Nanobody mutations against a (2Fe-2S)-binding protein

An arginine in a target loop was the most distinctive residue of this site, lying within reach of all three of the starting nanobody's CDRs. The target was a (2Fe-2S)-binding protein from the Terrabacteria group, possibly just one domain of it. The structures here were modelled, so every effect on binding is a prediction, not a measurement.

Target sequence: MATIIAEGKTFEAADGTRLVNAIEDAGIDILHRCGGNARCTTCRVTFNSGEPTSFHPREKAKLESSDNVGNFRLSCHILCEGTMDVNVRQTMAGTGLDDPGSRPSDEIPADD

Starting nanobody: EVQLVESGGGLVQAGGSLRLSCVASGIIIGDGLIAWYRQPPGNERDWVATIVEKKMRYADSVKGRFTVSRDNAKNTLYLQMNSLEPEDTATYYCWDGDDDIWGQGTLVTVSS

Co-folded model of the target and the binder:
Amino acid sequence: MATIIAEGKTFEAADGTRLVNAIEDAGIDILHRCGGNARCTTCRVTFNSGEPTSFHPREKAKLESSDNVGNFRLSCHILCEGTMDVNVRQTMAGTGLDDPGSRPSDEIPADD
Amino acid sequence: EVQLVESGGGLVQAGGSLRLSCVASGIIIGDGLIAWYRQPPGNERDWVATIVEKKMRYADSVKGRFTVSRDNAKNTLYLQMNSLEPEDTATYYCWDGDDDIWGQGTLVTVSS
Repeated sequence: MATIIAEGKTFEAADGTRLVNAIEDAGIDILHRCGGNARCTTCRVTFNSGEPTSFHPREKAKLESSDNVGNFRLSCHILCEGTMDVNVRQTMAGTGLDDPGSRPSDEIPADD
Repeated sequence: EVQLVESGGGLVQAGGSLRLSCVASGIIIGDGLIAWYRQPPGNERDWVATIVEKKMRYADSVKGRFTVSRDNAKNTLYLQMNSLEPEDTATYYCWDGDDDIWGQGTLVTVSS
């Protein structure tokens, strides 16, 4: 079990759960407009602690192409582990949206 | 080089109108998440309006007075501002929410 702290809430998720899905299941209105495929950055988070040192290749490529390496991480390509204390950077409330995008799949999609 | 460039700001009397433009280069804004924010002097940046696909959303303070639209042939976002009030005085920013790209801003000053 991983412990996630986000938006003033503390909740648990099974190890290997996509971080974006754990946050949404906790009732936080995080965006994931592309559906968890690292084709957008709306699932962006920053870490107070517990940031993984590695990047999924799709996450890294998207952060590089948008000049965002070091600015935030993509929660759709981070798996829950240990204790992760994060700030959610984009929400429905903050953008006036009423739909966060398609629910990301339970697993990070396989590489092509 | 991805850029958003706002224009159309200026000085206008209360009750007047302005139309702001945001021209994108290096990206296609298409049906993506694009929004207007504004920063009043000495204050934090506030959300104004969002367009994603064909949906438009507005902050309560501007509903009925402001209209957001986009022209994909020109890769341009517009904000039509009518019935301007002194409280609308701010620097207006265009934001691409999918890639977290901000324009430089355009100043709108509404005199009483």

Numbering runs sequentially along each chain, with no antibody scheme. Residues belong to the binder unless marked as the target's.

That arginine was target R33. CDR3 also met target C40, T41, R44, K62, N68 and F72, while Y37, W47, T50 and W95 lay along target G94 to G96.

1. The first variant changed D to E at position 31, K to Y at 55 and D to Q at 100. D31 (CDR1) grazed target R33, K55 (CDR2) formed a salt bridge with target D98, and D100 (CDR3) rested against target R44 and F72. These mutations greatly weakened predicted binding. No reliable pose emerged, though removing charges that complemented the target may have contributed.

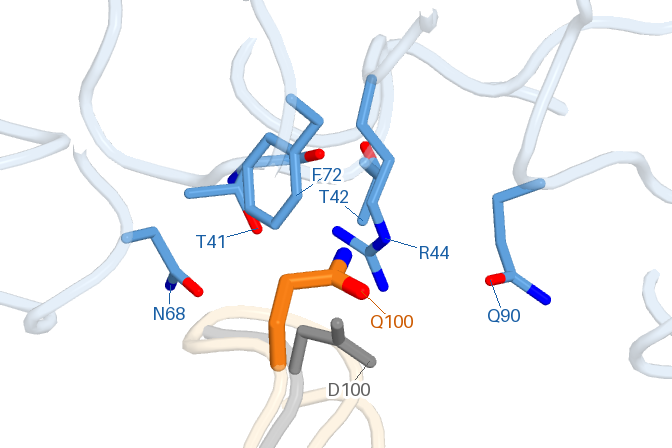
D to Q at position 100, overlaid on the earlier pose near target R44 and F72, with the old side chain gray, the new one orange and target residues blue. In every panel, a dashed line is a polar contact in that particular model; the description keeps to bonds found in a majority of the models.

2. Next came L to W at position 33, V to W at 52 and D to W at 98. L33 and V52 leaned on target R33 and L97, while D98 paired with target R33, touched target C40 and hydrogen-bonded to target T41 through its backbone. The model suggested that these mutations severely hindered recognition. The complex was uncertain, and so much bulk around one arginine plausibly could not fit.

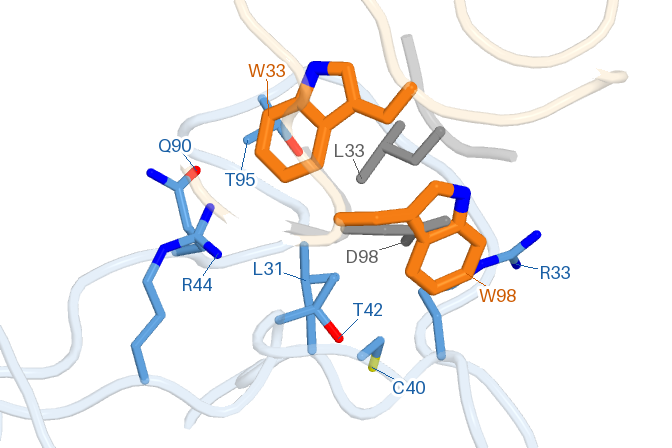
Tryptophans at positions 98 and 33, with target R33, C40 and T42.

3. This variant combined D to E at position 31, T to Y at 50 and D to T at 100. D31 brushed target R33, T50 (CDR2) hydrogen-bonded to the backbone of target T95, and D100 met target R44 and F72. It was expected to bind far less avidly than the starting design. Its placement was unclear, and no mutation could be singled out.

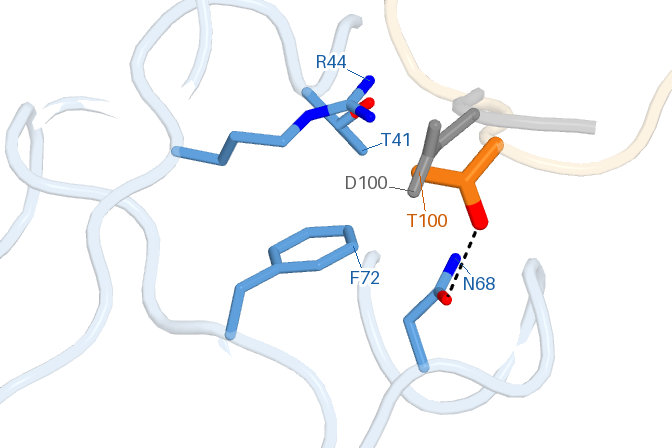
D to T at position 100, with target T41, R44 and F72.

4. T to N at position 50 altered only the residue bonded to target T95's backbone. Per the model, this probably lowered affinity sharply, and no trustworthy pose remained. Asparagine can hydrogen-bond too, so threonine's short reach and branched shape may have been what mattered.

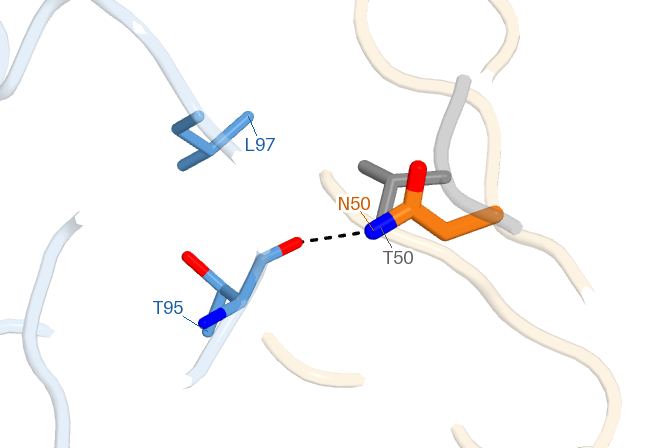
T to N at position 50, with target T95 and L97.

5. G to P at position 32 replaced a CDR1 glycine that just reached target R33. After this mutation, the binder was predicted to bind much more loosely. It had no dependable pose, perhaps because proline restricts the backbone and removes its amide hydrogen, here right beside L33.

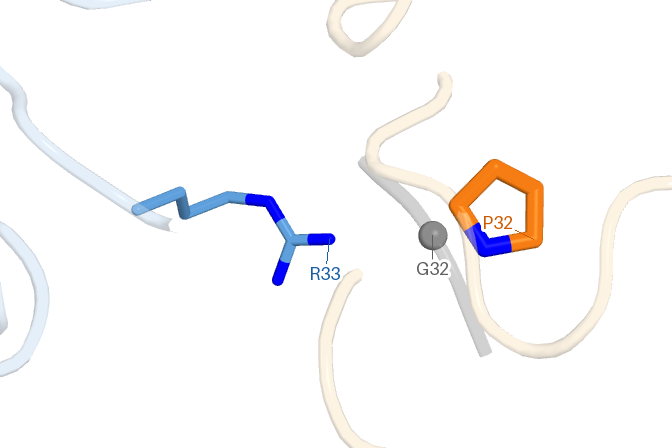
G to P at position 32, overlaid on the earlier pose beside target R33.

6. R to Y at position 57 came with D to N at 99. R57 (CDR2) lay against target G96 and paired with target D98. D99 (CDR3) formed a salt bridge with target K62 and a backbone hydrogen bond to target N68. Against the target, this variant was predicted to outperform the start, and both mutations were carried forward. Y57 covered target G96, L97 and D98, hydrogen-bonding to the last. N99 hydrogen-bonded to target K62 but lost the bond to target N68. V52 also left target L97, and K55 lost its salt bridge. The ring's broader coverage may have outweighed those losses, but neither mutation was tested alone.

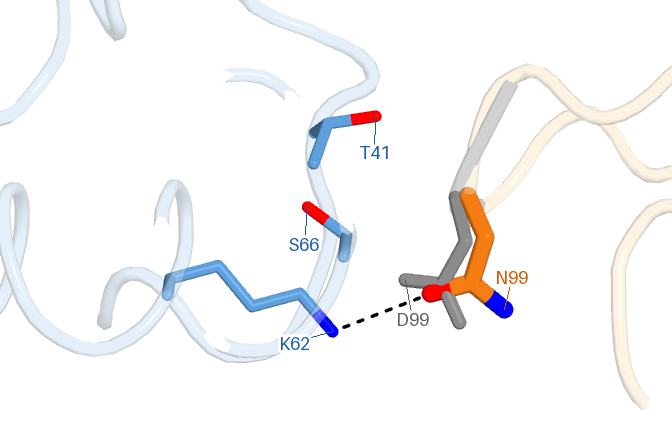
D to N at position 99, with target T41, K62 and S66.

7. D to H at position 31 was paired with D to S at 100. D31 skimmed target R33, and D100, still against target R44 and F72, now formed a salt bridge with that arginine. The pair greatly weakened modelled binding relative to variant 6. H31 remained peripheral. S100 kept target F72 and, like the G97 backbone, gained hydrogen bonding to target T41, but it lost target R44. Those new bonds may have been poor compensation for the charge pair.

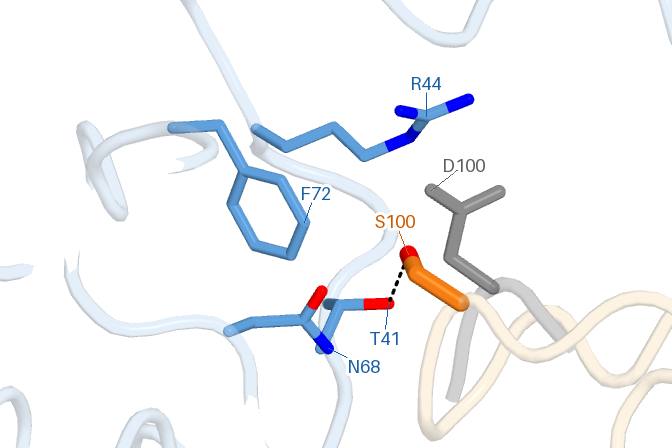
D to S at position 100, with target T41, R44 and F72.

8. Here the mutations were L to I at position 33, Y to D at 57 and D to Q at 100. L33 touched target R33 and L97, Y57 covered target G96 to D98, and D100 paired with target R44. The model suggested much poorer recognition, without settling on a pose. One possible cost was placing an acid beside target D98.

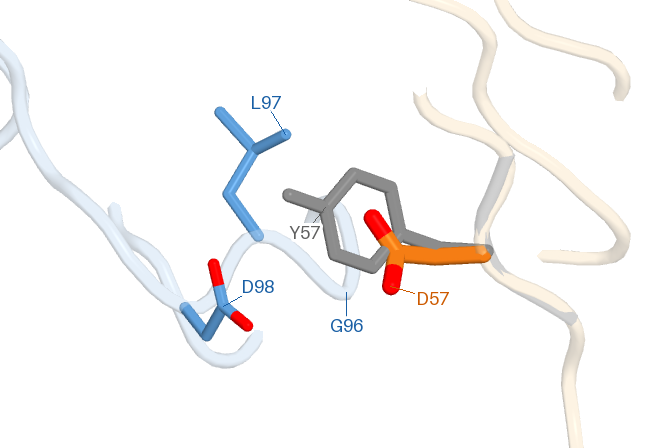
Y to D at position 57, overlaid on the earlier pose near target G96, L97 and D98.

9. V to I at position 52 accompanied G to R at 97. V52 touched target R33, and the backbone of G97 (CDR3) hydrogen-bonded to target R44. This binder was expected to bind far less avidly than the best design so far. Its position was unresolved, but a long cation would seem ill-suited between the target's arginines.

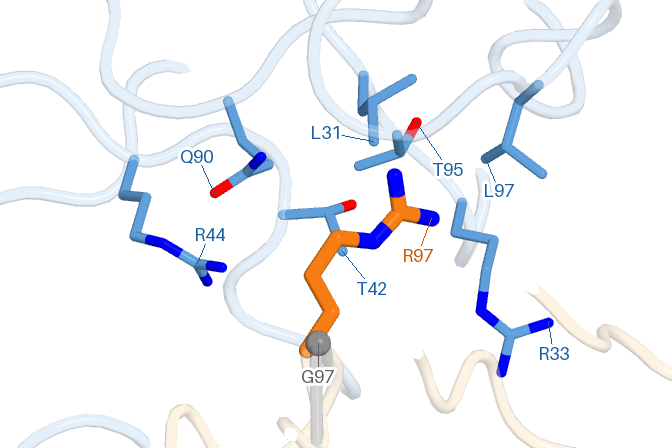
G to R at position 97, overlaid on the earlier pose with target R33, T42 and R44.

10. This variant carried D to E at position 31, E to G at 53 and G to A at 97. D31 and E53 (CDR2) only grazed target R33, while G97 bonded to target R44. Per the model, affinity probably fell steeply, and no credible pose was found. Even a methyl group might crowd position 97, although the other mutations could be responsible.

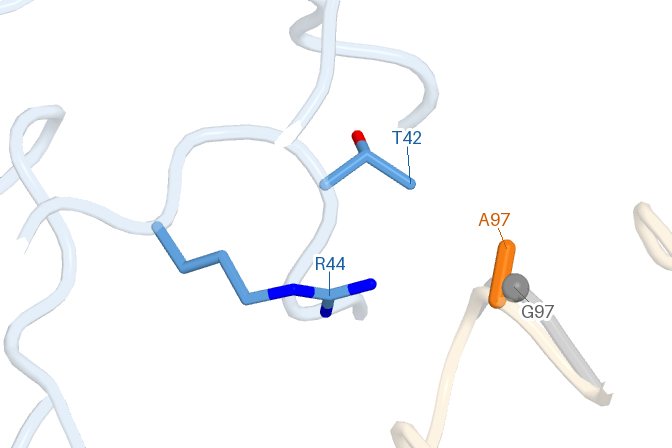
G to A at position 97, with target T42 and R44.

11. V to D at position 52 put an acid where valine had leaned on target R33. Afterwards, the binder was predicted to bind more loosely than variant 6. Yet D52 formed a salt bridge with target R33 and touched target L97, so the contacts did not explain the decline.

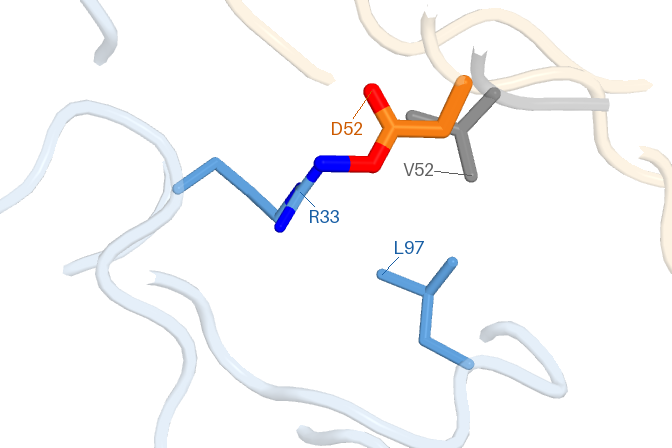
V to D at position 52, with target R33 and L97.

12. D to L at position 31, L to S at 33 and K to I at 55 came together. D31 and K55 lightly touched target R33 and D98 respectively, while L33 sat against target R33 and L97. The variant was predicted to perform far worse than the best design so far. Its docking was uncertain, and losing leucine's nonpolar surface was one plausible cause.

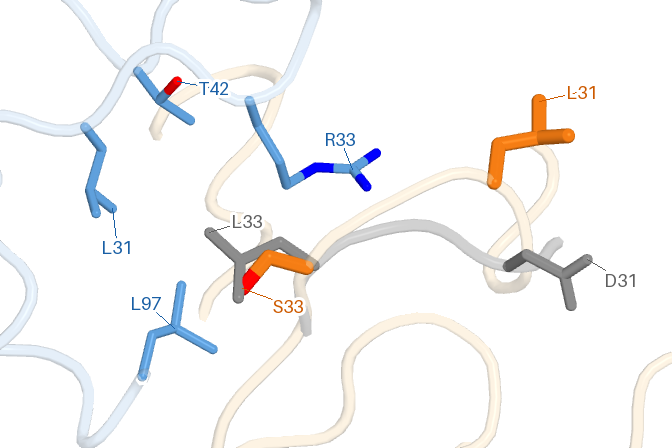
L to S at position 33 and D to L at 31, overlaid on the earlier pose near target R33 and L97.

13. L to I at position 33 and D to S at 100 changed the residues facing target R33 and L97 on one side and target R44 and F72 on the other. They strongly weakened predicted binding and left no reliable pose. S100 had retained a pose in variant 7, hinting that isoleucine's different branching carried its own cost.

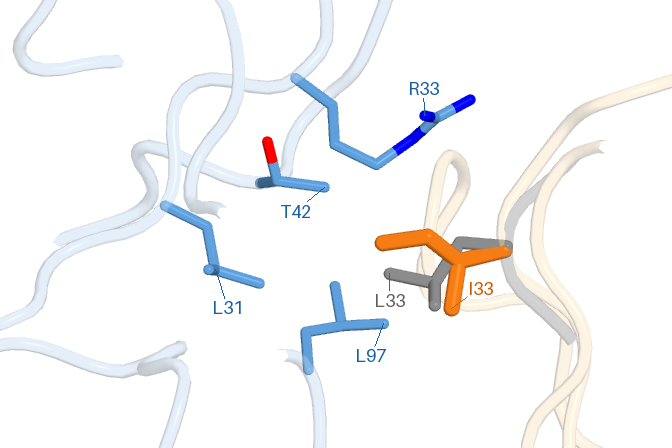
L to I at position 33, with target R33 and L97.

14. The next set was D to N at position 31, L to A at 33 and D to P at 98. D31 brushed target R33, L33 met target R33 and L97, and D98 engaged target R33, C40 and T41. The model suggested badly impaired recognition and could not place the binder with confidence. Proline has neither aspartate's charge nor a backbone hydrogen to donate, and alanine offers little surface, so either could have hurt.

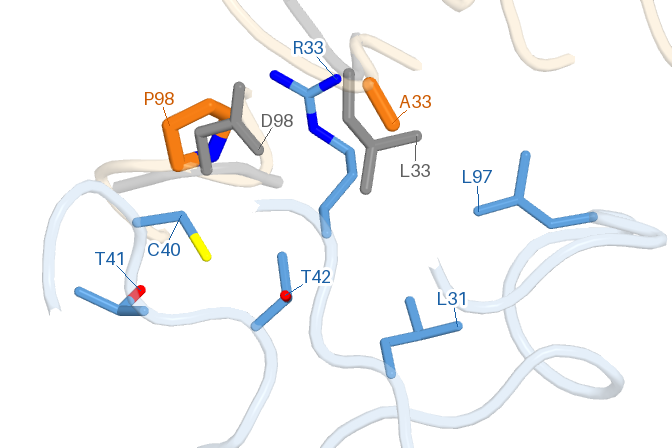
D to P at position 98 and L to A at 33, overlaid on the earlier pose with target R33, C40 and T41.

15. E to Y at position 53 replaced an acid at the fringe of target R33. This binder was expected to bind less avidly than the best design so far. Y53 made no lasting target contact, and glutamate may have supplied some longer-range attraction to the arginine.

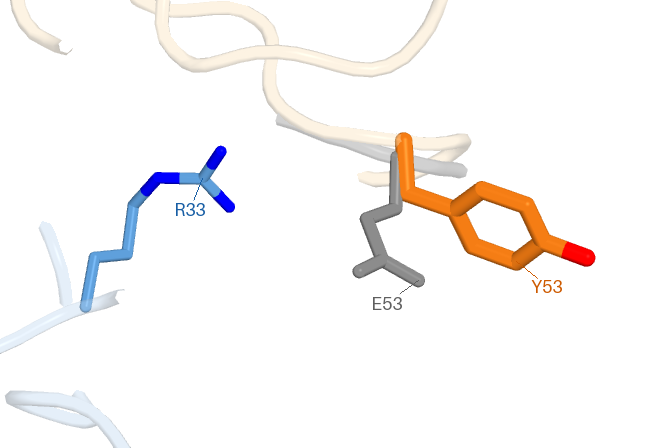
E to Y at position 53, with target R33.

16. I to M at position 34 changed a CDR1 residue with no persistent target contact. Per the model, it probably boosted affinity, and it was carried forward. M34 also stayed clear of the target, so any benefit was presumably indirect, perhaps through core packing beneath the loops.

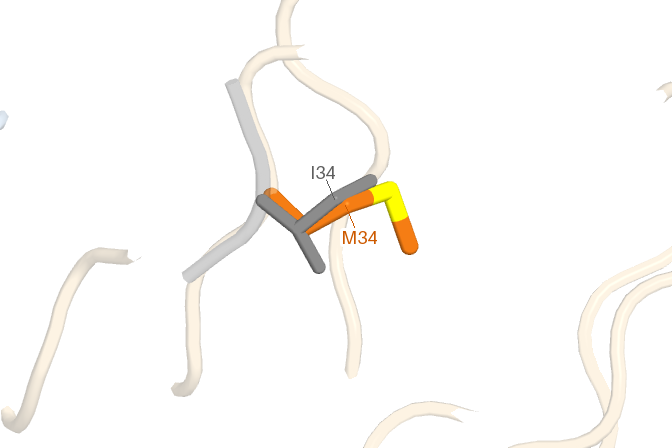
I to M at position 34, with no target residue close enough to draw.

17. This variant made L to Y at position 33, D to E at 98 and D to Y at 100. L33 touched target R33 and L97, D98 engaged target R33, C40 and T41, and D100 rested against target R44 and F72. With these mutations, the binder was expected to bind much more loosely than variant 16. No firm pose emerged, and crowding was possible because every replacement was larger.

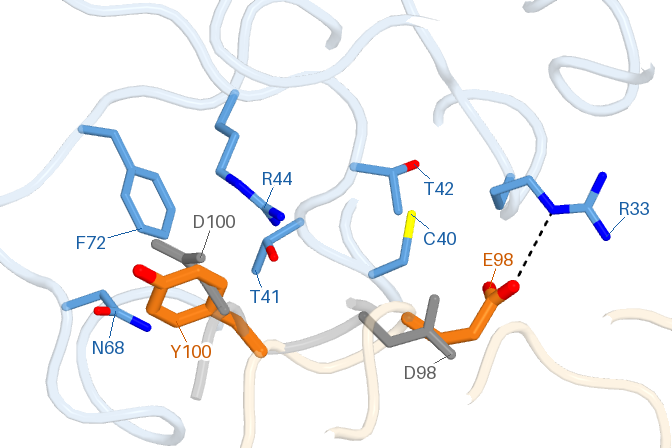
D to E at position 98 and D to Y at 100, with target R33, T41, R44 and F72.

18. G to Y at position 30 and G to L at 32 joined V to D at 52. G30 (CDR1) had no stable target contact, G32 skimmed target R33, and V52 lay against it. The variant was predicted to outperform the best design so far, and all three mutations were kept. Y30 stayed off the target and L32 remained marginal, but D52 formed a salt bridge with target R33 and the D31 backbone gained a hydrogen bond to it. Since D52 had fared worse in variant 11, its value may have depended on a reshaped CDR1, now including M34.

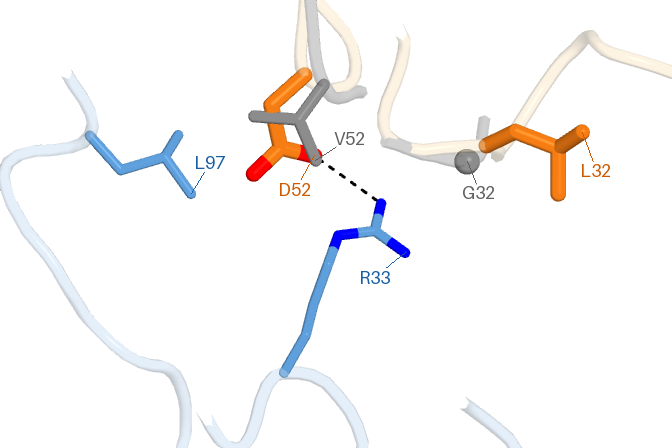
V to D at position 52 and G to L at 32, with target R33 and L97.

Variant 18 was the best overall, carrying Y30, L32, M34, D52, Y57 and N99. Its predicted binding was far better than the start's, with moderate confidence in the interface.

Final nanobody: EVQLVESGGGLVQAGGSLRLSCVASGIIIYDLLMAWYRQPPGNERDWVATIDEKKMYYADSVKGRFTVSRDNAKNTLYLQMNSLEPEDTATYYCWDGDNDIWGQGTLVTVSS

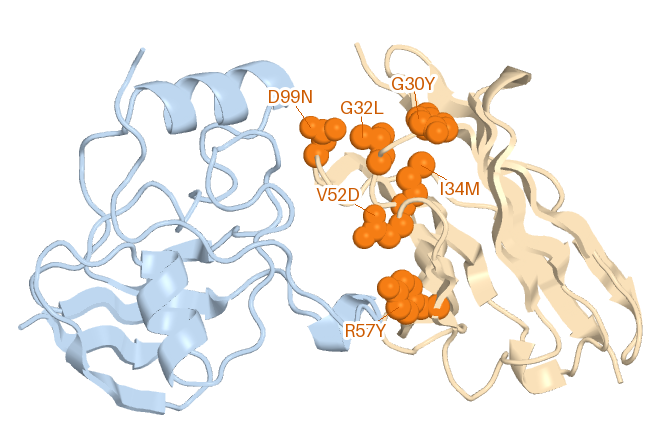
The final complex, with the target pale blue, the binder pale orange and side chains differing from the start as orange spheres.

For this target, the predictions favored surrounding its R33 with short acids at positions 98 and 52, leucine at 33 and the backbone of 31, although D52 appeared only to suit the altered CDR1. They favored methionine at 34, and in CDR3 glycine at 97 and aspartate at 100 by target R44, with asparagine at 99 reaching target K62 and N68. The stretch from target G94 to D98 was met by threonine at 50, tyrosine at 57 and the never-mutated aromatics Y37, W47 and W95.

The clearest things to avoid, each tested alone, were asparagine at 50, proline at 32 and, less severely, tyrosine at 53. Every variant that altered L33, G97, D98 or D100 also fared far worse in the model. Those mutations always came in combinations, so the predictions favored keeping all four without establishing what each contributed.